Client: What sequences are we starting from?

Consultant: The target is a four helix bundle protein from the Microgenomates group: MIREVTDLQVYKNALEALPLVYDLANQIPESHRKLKGQLIECGESIPAHIAEGFGKKRSEKEFKRFLEIAMGTSDELITHVQVVKILAKRISRINQKLCDILIDRYKIESKQLQQFIKNWKTYSY

The starting design is a 69-residue minibinder: DDALVEKYKKSFAESQKPIVEEVIERSRKKLGEDVSAEQVLKELDKIGQVDAESPLAEAMLEKIKELMQ

Predicted structure:
């Protein structure tokens, strides 16, 4: 059933959310380029951490460690989007509804990562 | 832009199709063959696949109804 990292729902979810991350990031003005960069970095790092952990899945401890890092990155991304929502009150081209959807998607991602970490078992006992 | 927002709501709901199908089947066995889409949404919320009070819930409910037909 699970043969490749692309079989993991948490990995697919993280990749599928990236277009929304990029669309929101493109709405952030150059005066806030650091926030824009942090948002993109978090979005891209989540699937990267999952993939690195998957490569180490012989060790349940190491796999779970990288999934926890991915979950923390997802939580950090949510905070960056909350900051973007504050900017959206002053910058009309920033779509507040996209912020809300992005926050919701990453809350789900964090919860699914937590549940996956809790339930993961490796065959190498 | 409302069209972009609707695109991403639908994209999310589509990405969840396999787990929604699984929860529909499980809900029918647990709660009966006449289980409502709203009951399935609650089951998905319980397992962390959607927040029933969020902007994504409406798109998820539509997907559930589609798959139950």
């Amino acid at each position: 059933m699970i043969r490749e990292v692309t079989d993991l729902q948490v990995y697919k979810n993280a990749l599928e959310a990236l277009p929304l991350v990029y669309d929101l990031a493109n709405q952030i003005p150059e005066s806030h380029r650091k926030l824009k960069g942090q948002l993109i970095e978090c979005g891209e790092s989540i699937p990267a951490h999952i993939a690195e952990g998957f490569g180490k899945k012989r060790s349940e401890k190491e796999f779970k460690r990288f999934l926890e890092i991915a979950m923390g990155t997802s939580d950090e991304l949510i905070t960056h989007v909350q900051v973007v929502k504050i900017l959206a009150k002053r910058i009309s081209r920033i779509n507040q509804k996209l912020c809300d959807i992005l926050i919701d998607r990453y809350k789900i991602e964090s919860k699914q990562l937590q549940q996956f970490i809790k339930n993961w078992k490796t065959y190498s006992y | 832009d409302d069209a972009l927002v609707e695109k991403y709501k639908k994209s999310f709901a589509e990405s969840q199709k396999p787990i929604v199908e699984e929860v529909i089947e499980r809900s029918r066995k647990k709660l009966g063959e006449d289980v409502s889409a709203e009951q399935v949404l609650k089951e998905l919320d319980k397992i962390g696949q959607v927040d029933a009070e969020s902007p994504l819930a409406e798109a998820m409910l539509e997907k559930i109804k589609e798959l139950m037909q």

Client: Where does the binder sit?

Consultant: Across two helical stretches of the target, Gln9 to Asp23 and Lys97 to Gln115. They offer nonpolar side chains, including Leu20, Leu98, Ile101 and Ile108, among polar and charged ones such as Asp23, Asp104, Arg105 and Gln112. The binder meets them with its first helix and with the segment from the end of its second helix to the start of its third. Every structure and outcome here is computed, and nothing is measured. Each mutant is compared with the incumbent, the best design so far.

Client: What does Val5→Leu do in the binder's first helix?

Consultant: Predicted affinity is higher, and this mutant becomes the incumbent. Leucine touches the same target residues as valine: Lys97, Leu98 and Ile101. It reaches farther and suits a helix better, either of which may help. Elsewhere, binder Gln16 gains a hydrogen bond to target Gln112, while binder Tyr8 loses contact with target Pro19.

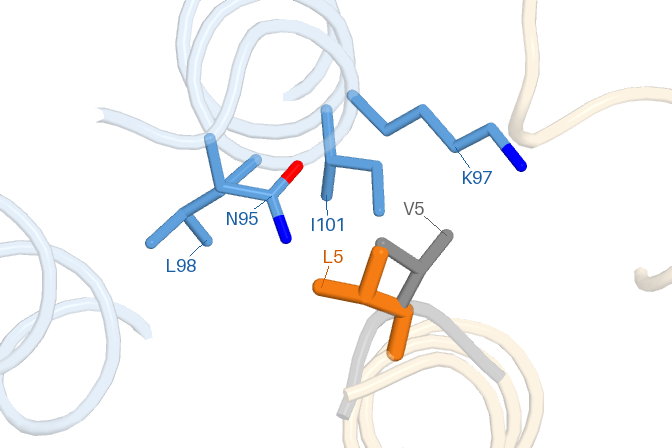
Val5→Leu beside target Lys97, Leu98 and Ile101, with the old side chain gray, the new one orange and target residues blue. The close-ups each come from a single predicted structure, whose polar contacts are dashed; the text goes by what most predictions agree on, which may be fewer bonds.

Client: What about Asp1→Phe, Ser15→Glu and Gln16→Pro together?

Consultant: Predicted affinity is much lower, with no reliable placement of the binder. In the incumbent, Asp1 only grazes target Asn95, Ser15 makes a backbone hydrogen bond with target Gln9, and Gln16 bonds to target Asn13 and Gln112. Proline cannot supply Gln16's bonds and tends to disrupt helices, though any of the three mutations could contribute.

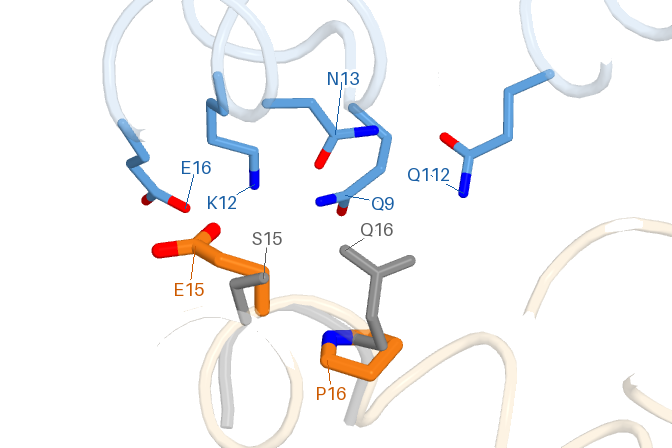
Gln16→Pro and Ser15→Glu, overlaid on the incumbent's pose, near target Gln9, Asn13 and Gln112.

Client: And Tyr8→Phe with Gln16→Met and Gln49→Met?

Consultant: That mutant has far lower predicted affinity and an uncertain pose. Binder Tyr8 lies against target Leu20 and Leu98 and hydrogen-bonds to Asp23, while both binder glutamines bond to target Gln112. All three replacements remove hydrogen-bonding groups, so I cannot single one out.

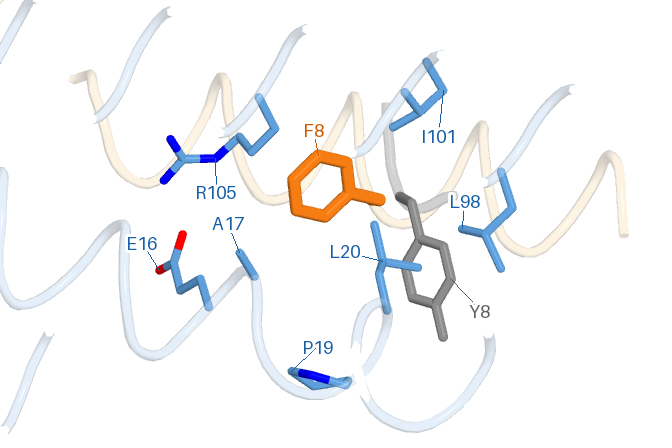
Tyr8→Phe with target Leu20, Leu98 and Ile101.

Client: How does Ser54→Tyr fare, in the loop before the third helix?

Consultant: Much lower predicted affinity, and no dependable pose. The binder's small serine sits against target Asp104 and hydrogen-bonds to it. Tyrosine also has a hydroxyl, but carries it beyond a bulky ring that may not fit.

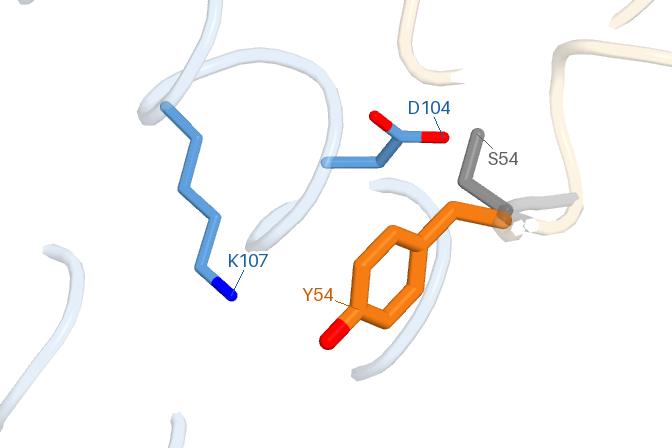
Ser54→Tyr near target Asp104 and Lys107.

Client: What happens with Tyr8→Trp?

Consultant: Predicted affinity is far lower, and the binder's position becomes unclear. Tryptophan is still aromatic, but it is wider and lacks the hydroxyl. It probably cannot both fit against target Leu20 and Leu98 and bond to Asp23.

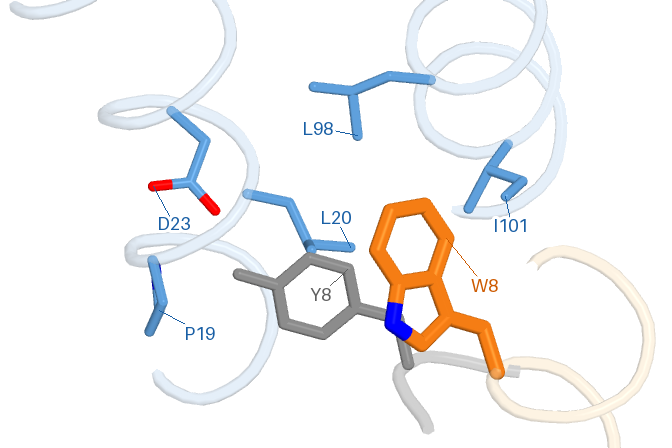
Tyr8→Trp among target Leu20, Asp23 and Leu98.

Client: Suppose we combine Lys9→Arg, Phe12→Tyr and Ser15→Arg?

Consultant: The result is much lower predicted affinity, without a trustworthy pose. Binder Lys9 rests on target Ile101, and binder Phe12 on target Arg105 and Ile108. A hydroxyl at 12 might crowd that spot, or the added arginines might sit poorly near target Arg105, but these effects cannot be separated.

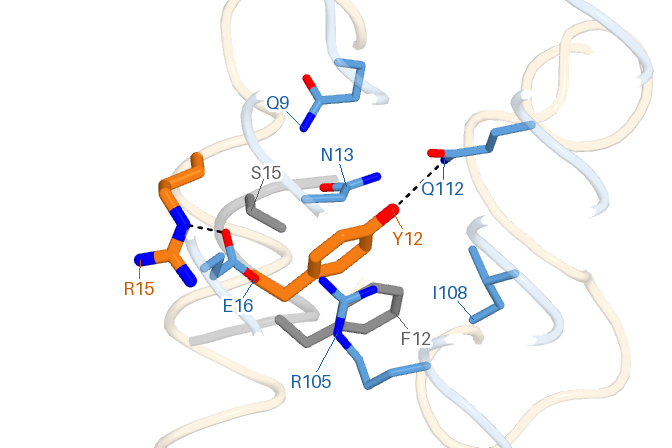
Phe12→Tyr and Ser15→Arg near target Gln9, Arg105 and Ile108.

Client: What about Ser15→Asp alone?

Consultant: Predicted affinity is again far lower, with the pose unresolved. The serine's bond to target Gln9 involves backbone, so that contact does not readily explain the drop. This spot may simply tolerate a larger, charged side chain poorly.

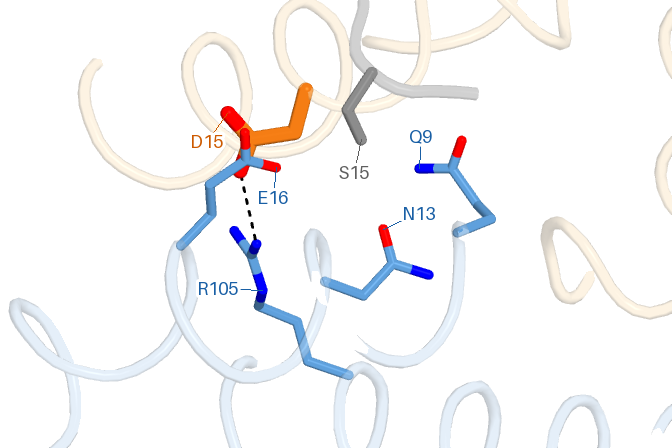
Ser15→Asp with target Gln9, Asn13 and Glu16.

Client: And Phe12→Ile?

Consultant: It leaves predicted affinity much lower and the pose in doubt. Phenylalanine lays a flat ring against target Arg105 and Ile108. Isoleucine is also hydrophobic, but shorter and branched near the backbone, so shape appears to matter here.

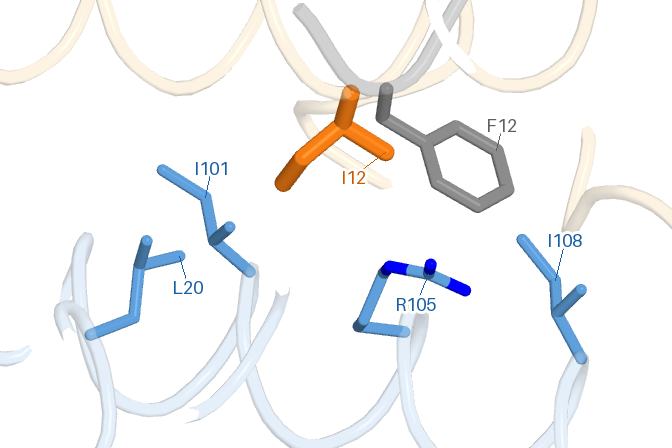
Phe12→Ile beside target Arg105 and Ile108.

Client: How do Asp2→Ser, Lys9→Ala and Gln16→Glu do together?

Consultant: Far lower predicted affinity, with no convincing complex. Binder Asp2 has only slight contact with target Lys97 in the incumbent. Alanine at 9 has little to offer target Ile101, and glutamate at 16 replaces the amide that bonds to target Asn13 and Gln112 with a charged group that cannot donate hydrogen bonds. The individual costs are unknown.

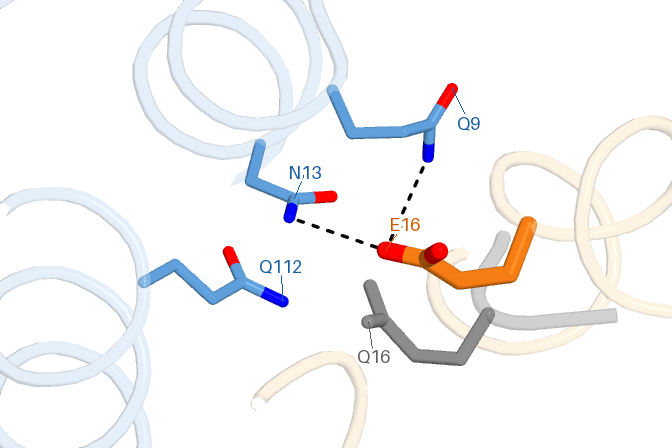
Gln16→Glu near target Gln9, Asn13 and Gln112.

Client: What does Tyr8→Phe do by itself?

Consultant: Predicted affinity is much lower, and the binder cannot be placed with confidence. Only the hydroxyl is removed, which points to the hydrogen bond with target Asp23. This mutation alone could account for the earlier triple mutant containing it.

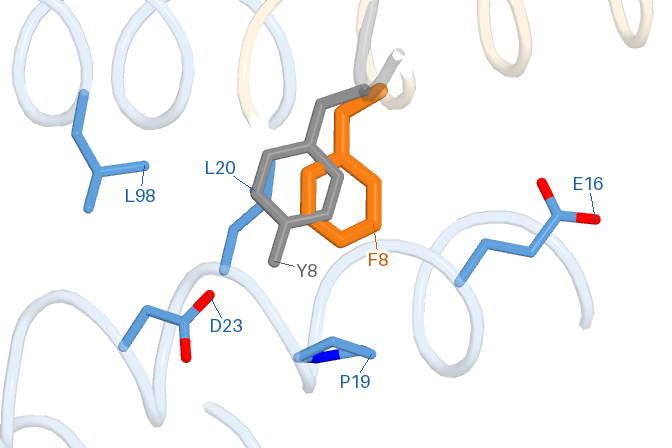
Tyr8→Phe beside target Leu20, Asp23 and Leu98.

Client: And Gln16→Asn?

Consultant: Here too predicted affinity is far lower, with no firm pose. Asparagine keeps the amide but is one carbon shorter. Bridging target Asn13 and Gln112 probably takes glutamine's full reach.

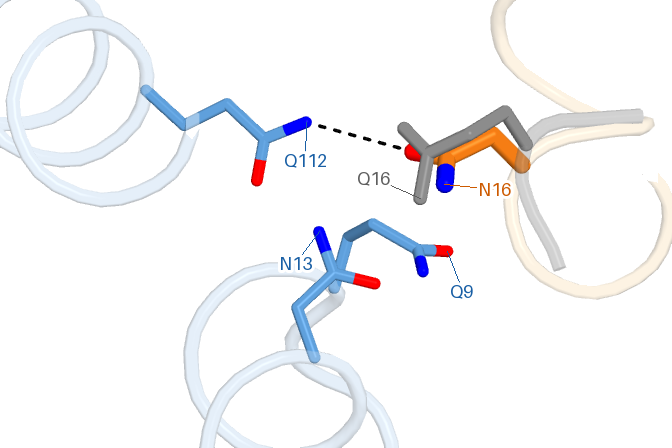
Gln16→Asn with target Asn13 and Gln112.

Client: What comes of Tyr8→Leu, Phe12→Met and Asp51→Asn?

Consultant: Much lower predicted affinity and an unreliable pose. The binder loses the ring against target Leu20 and Leu98, the hydroxyl for Asp23, and the ring against Arg105 and Ile108. Binder Asp51 only brushes target Asp104, and any benefit from neutralizing it is hidden in this combination.

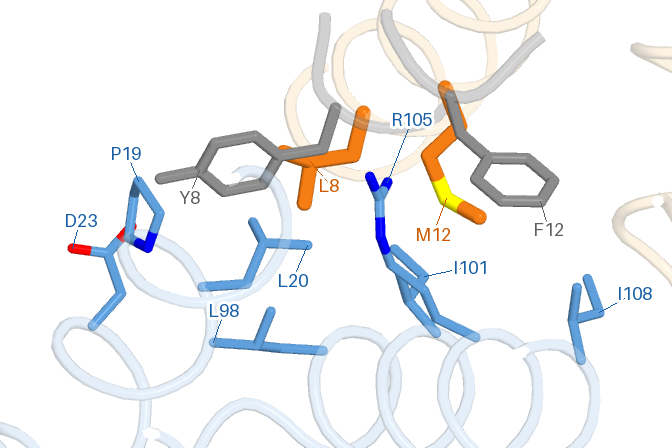
Tyr8→Leu and Phe12→Met with target Leu20, Asp23, Leu98, Arg105 and Ile108.

Client: How about Tyr8→Ser?

Consultant: Its predicted affinity is far lower, and its pose uncertain. Serine has a hydroxyl, but is probably too short to bring it to target Asp23, and has no ring to cover Leu20 and Leu98.

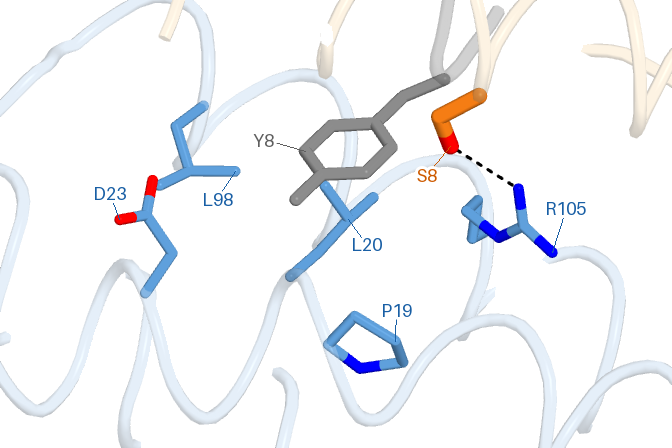
Tyr8→Ser near target Leu20, Asp23 and Leu98.

Client: What does Ile47→Ser do in the second helix?

Consultant: Predicted affinity is higher, so it joins Leu5 in a new incumbent. Isoleucine only skims target Gln115, whereas the serine mutant makes a backbone hydrogen bond to it. The starting design has that bond with isoleucine, so serine is not essential for it. The smaller, polar residue may just help the helix end settle there.

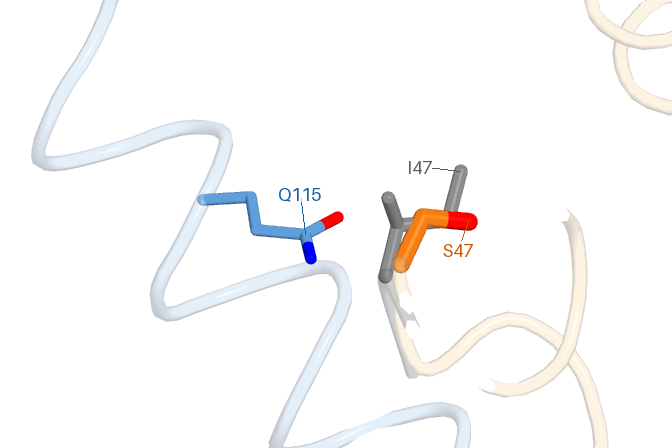
Ile47→Ser beside target Gln115.

Client: And Tyr8→Phe on this incumbent?

Consultant: Predicted affinity is still much lower. This time there is a pose to inspect: phenylalanine stays on target Leu20, but both the Asp23 hydrogen bond and the Leu98 contact are gone. That suggests the hydroxyl also helps seat the ring.

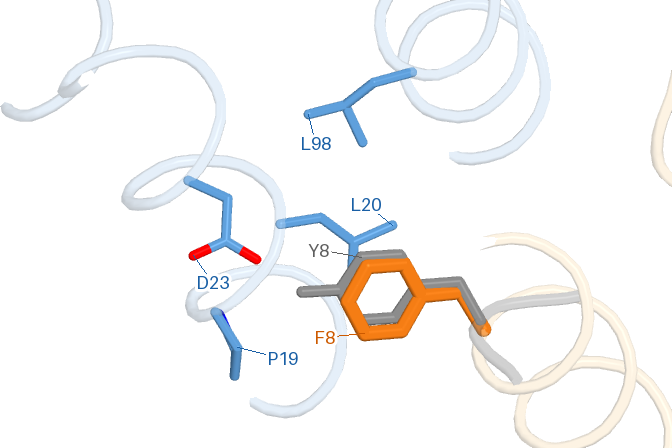
Tyr8→Phe with target Pro19, Leu20, Asp23 and Leu98.

Client: What about Leu56→Lys in the third helix?

Consultant: It gives far lower predicted affinity and no credible pose. The binder's leucine lies against target Asp104 and Arg105. Lysine could in principle pair with the aspartate, but it would also put positive charge near the arginine and give up a compact nonpolar shape.

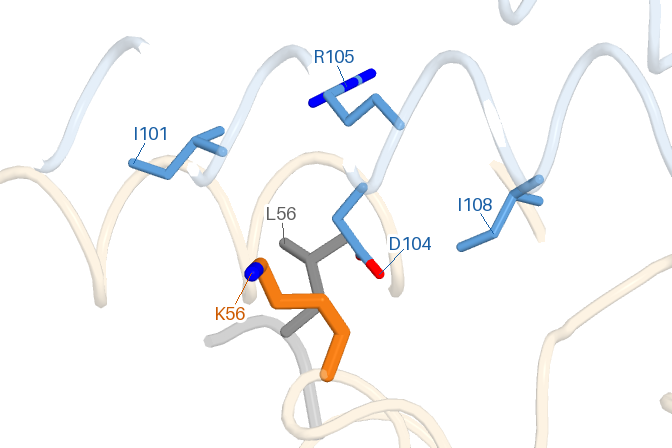
Leu56→Lys near target Asp104, Arg105 and Ile108.

Client: How do Phe12→Trp, Ser54→Arg and Leu56→Ile fare together?

Consultant: Predicted affinity is lower. Tryptophan keeps the contacts with target Arg105 and Ile108, and arginine replaces serine's hydrogen bond to target Asp104 with a salt bridge. However, isoleucine holds only Asp104 and loses Arg105, and binder Pro55 comes away from target Asp100 and Ile101. The lost packing may outweigh the salt bridge, though no single mutation can be blamed.

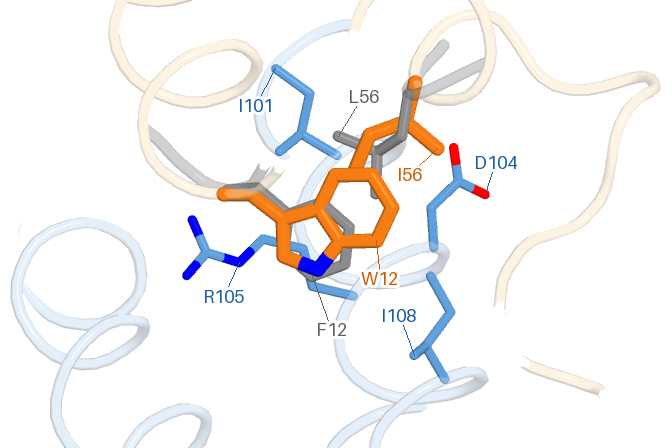
Leu56→Ile and Phe12→Trp with target Asp104, Arg105 and Ile108.

Client: And the loop mutations Gln49→Met, Ser54→Gly and Pro55→Glu?

Consultant: Predicted affinity is higher, and all three carry forward. Methionine trades hydrogen bonds with target Gln112 and Gln115 for packing against Lys111 and Gln112, whose side chains have nonpolar stems. Glycine gives up serine's bond to target Asp104, but Glu55 makes a backbone hydrogen bond to it, plausibly because glutamate has the backbone NH that proline lacks. Glu55 also keeps proline's contacts with target Asp100 and Ile101. The gain belongs to the set, and comes despite like charges near target Asp100 and a lost salt bridge between binder Asp2 and target Lys97.

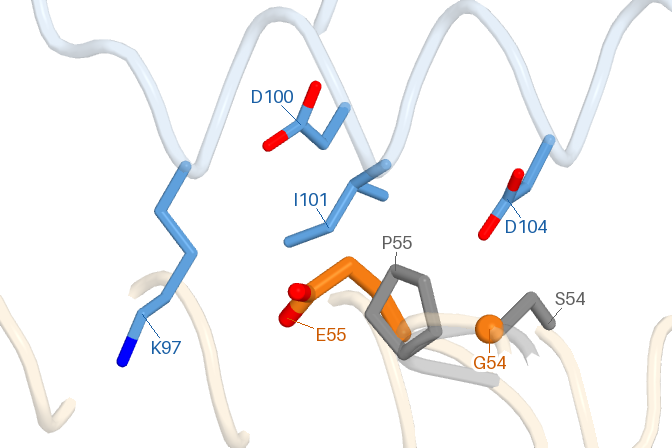
Pro55→Glu and Ser54→Gly beside target Asp100, Ile101 and Asp104.

Client: What does Gly48→Leu do?

Consultant: Lower predicted affinity, so the incumbent stays. Glycine has only faint contact with target Ile108 and Lys111. Leucine does rest against Lys111, and binder Leu56 gains a backbone hydrogen bond to target Asp104, but binder Ser47 loses its bond to target Gln115. The loop may need glycine's flexibility as it leaves the helix.

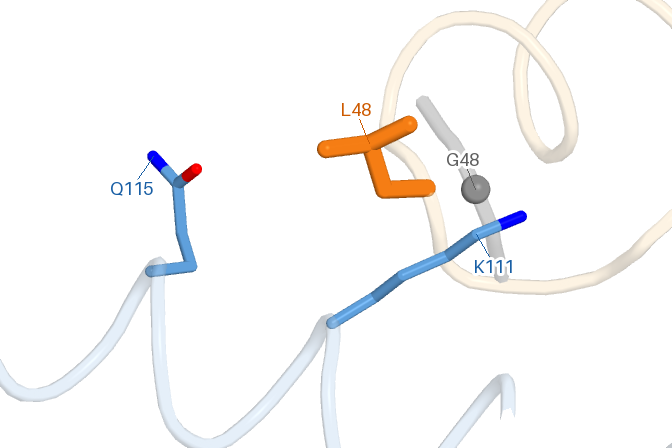
Gly48→Leu near target Lys111 and Gln115.

Client: Which design is best overall?

Consultant: The one carrying Val5→Leu, Ile47→Ser, Gln49→Met, Ser54→Gly and Pro55→Glu. Its predicted affinity is much higher than the starting design's, and its interface is modelled with confidence.

Its sequence is: DDALLEKYKKSFAESQKPIVEEVIERSRKKLGEDVSAEQVLKELDKSGMVDAEGELAEAMLEKIKELMQ

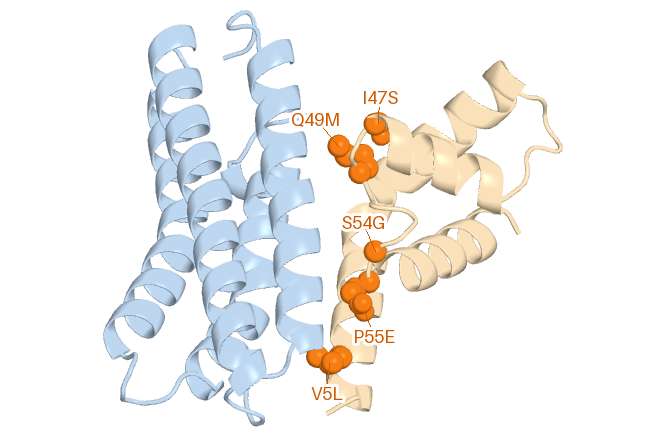
The whole final complex, with the target pale blue, the binder pale orange and side chains that differ from the start as orange spheres.

Client: So what does this target want from a binder?

Consultant: The predictions favor a first helix with closely matched side chains. Tyrosine at 8 covers target Leu20 and Leu98 while bonding to Asp23, phenylalanine at 12 lies on Arg105 and Ile108, and glutamine at 16 spans Asn13 and Gln112. Leucine at 5 suits the patch of target Lys97, Leu98 and Ile101, and serine is preferred to aspartate at 15.

In the other segment, they favor small residues at binder positions 47 and 48, with a backbone bond to target Gln115, and leucine at 56 against target Asp104 and Arg105. Met49, Gly54 and Glu55 are supported only as a group, adding nonpolar contact with target Lys111 and a backbone bond to Asp104.

They argue against removing the hydroxyl at binder position 8 or the ring at 12, shortening 16, adding bulk at 48 or 54, and putting lysine at 56. Even chemically similar substitutions at 8 and 16 sharply lower predicted affinity, so those residues are the first to preserve.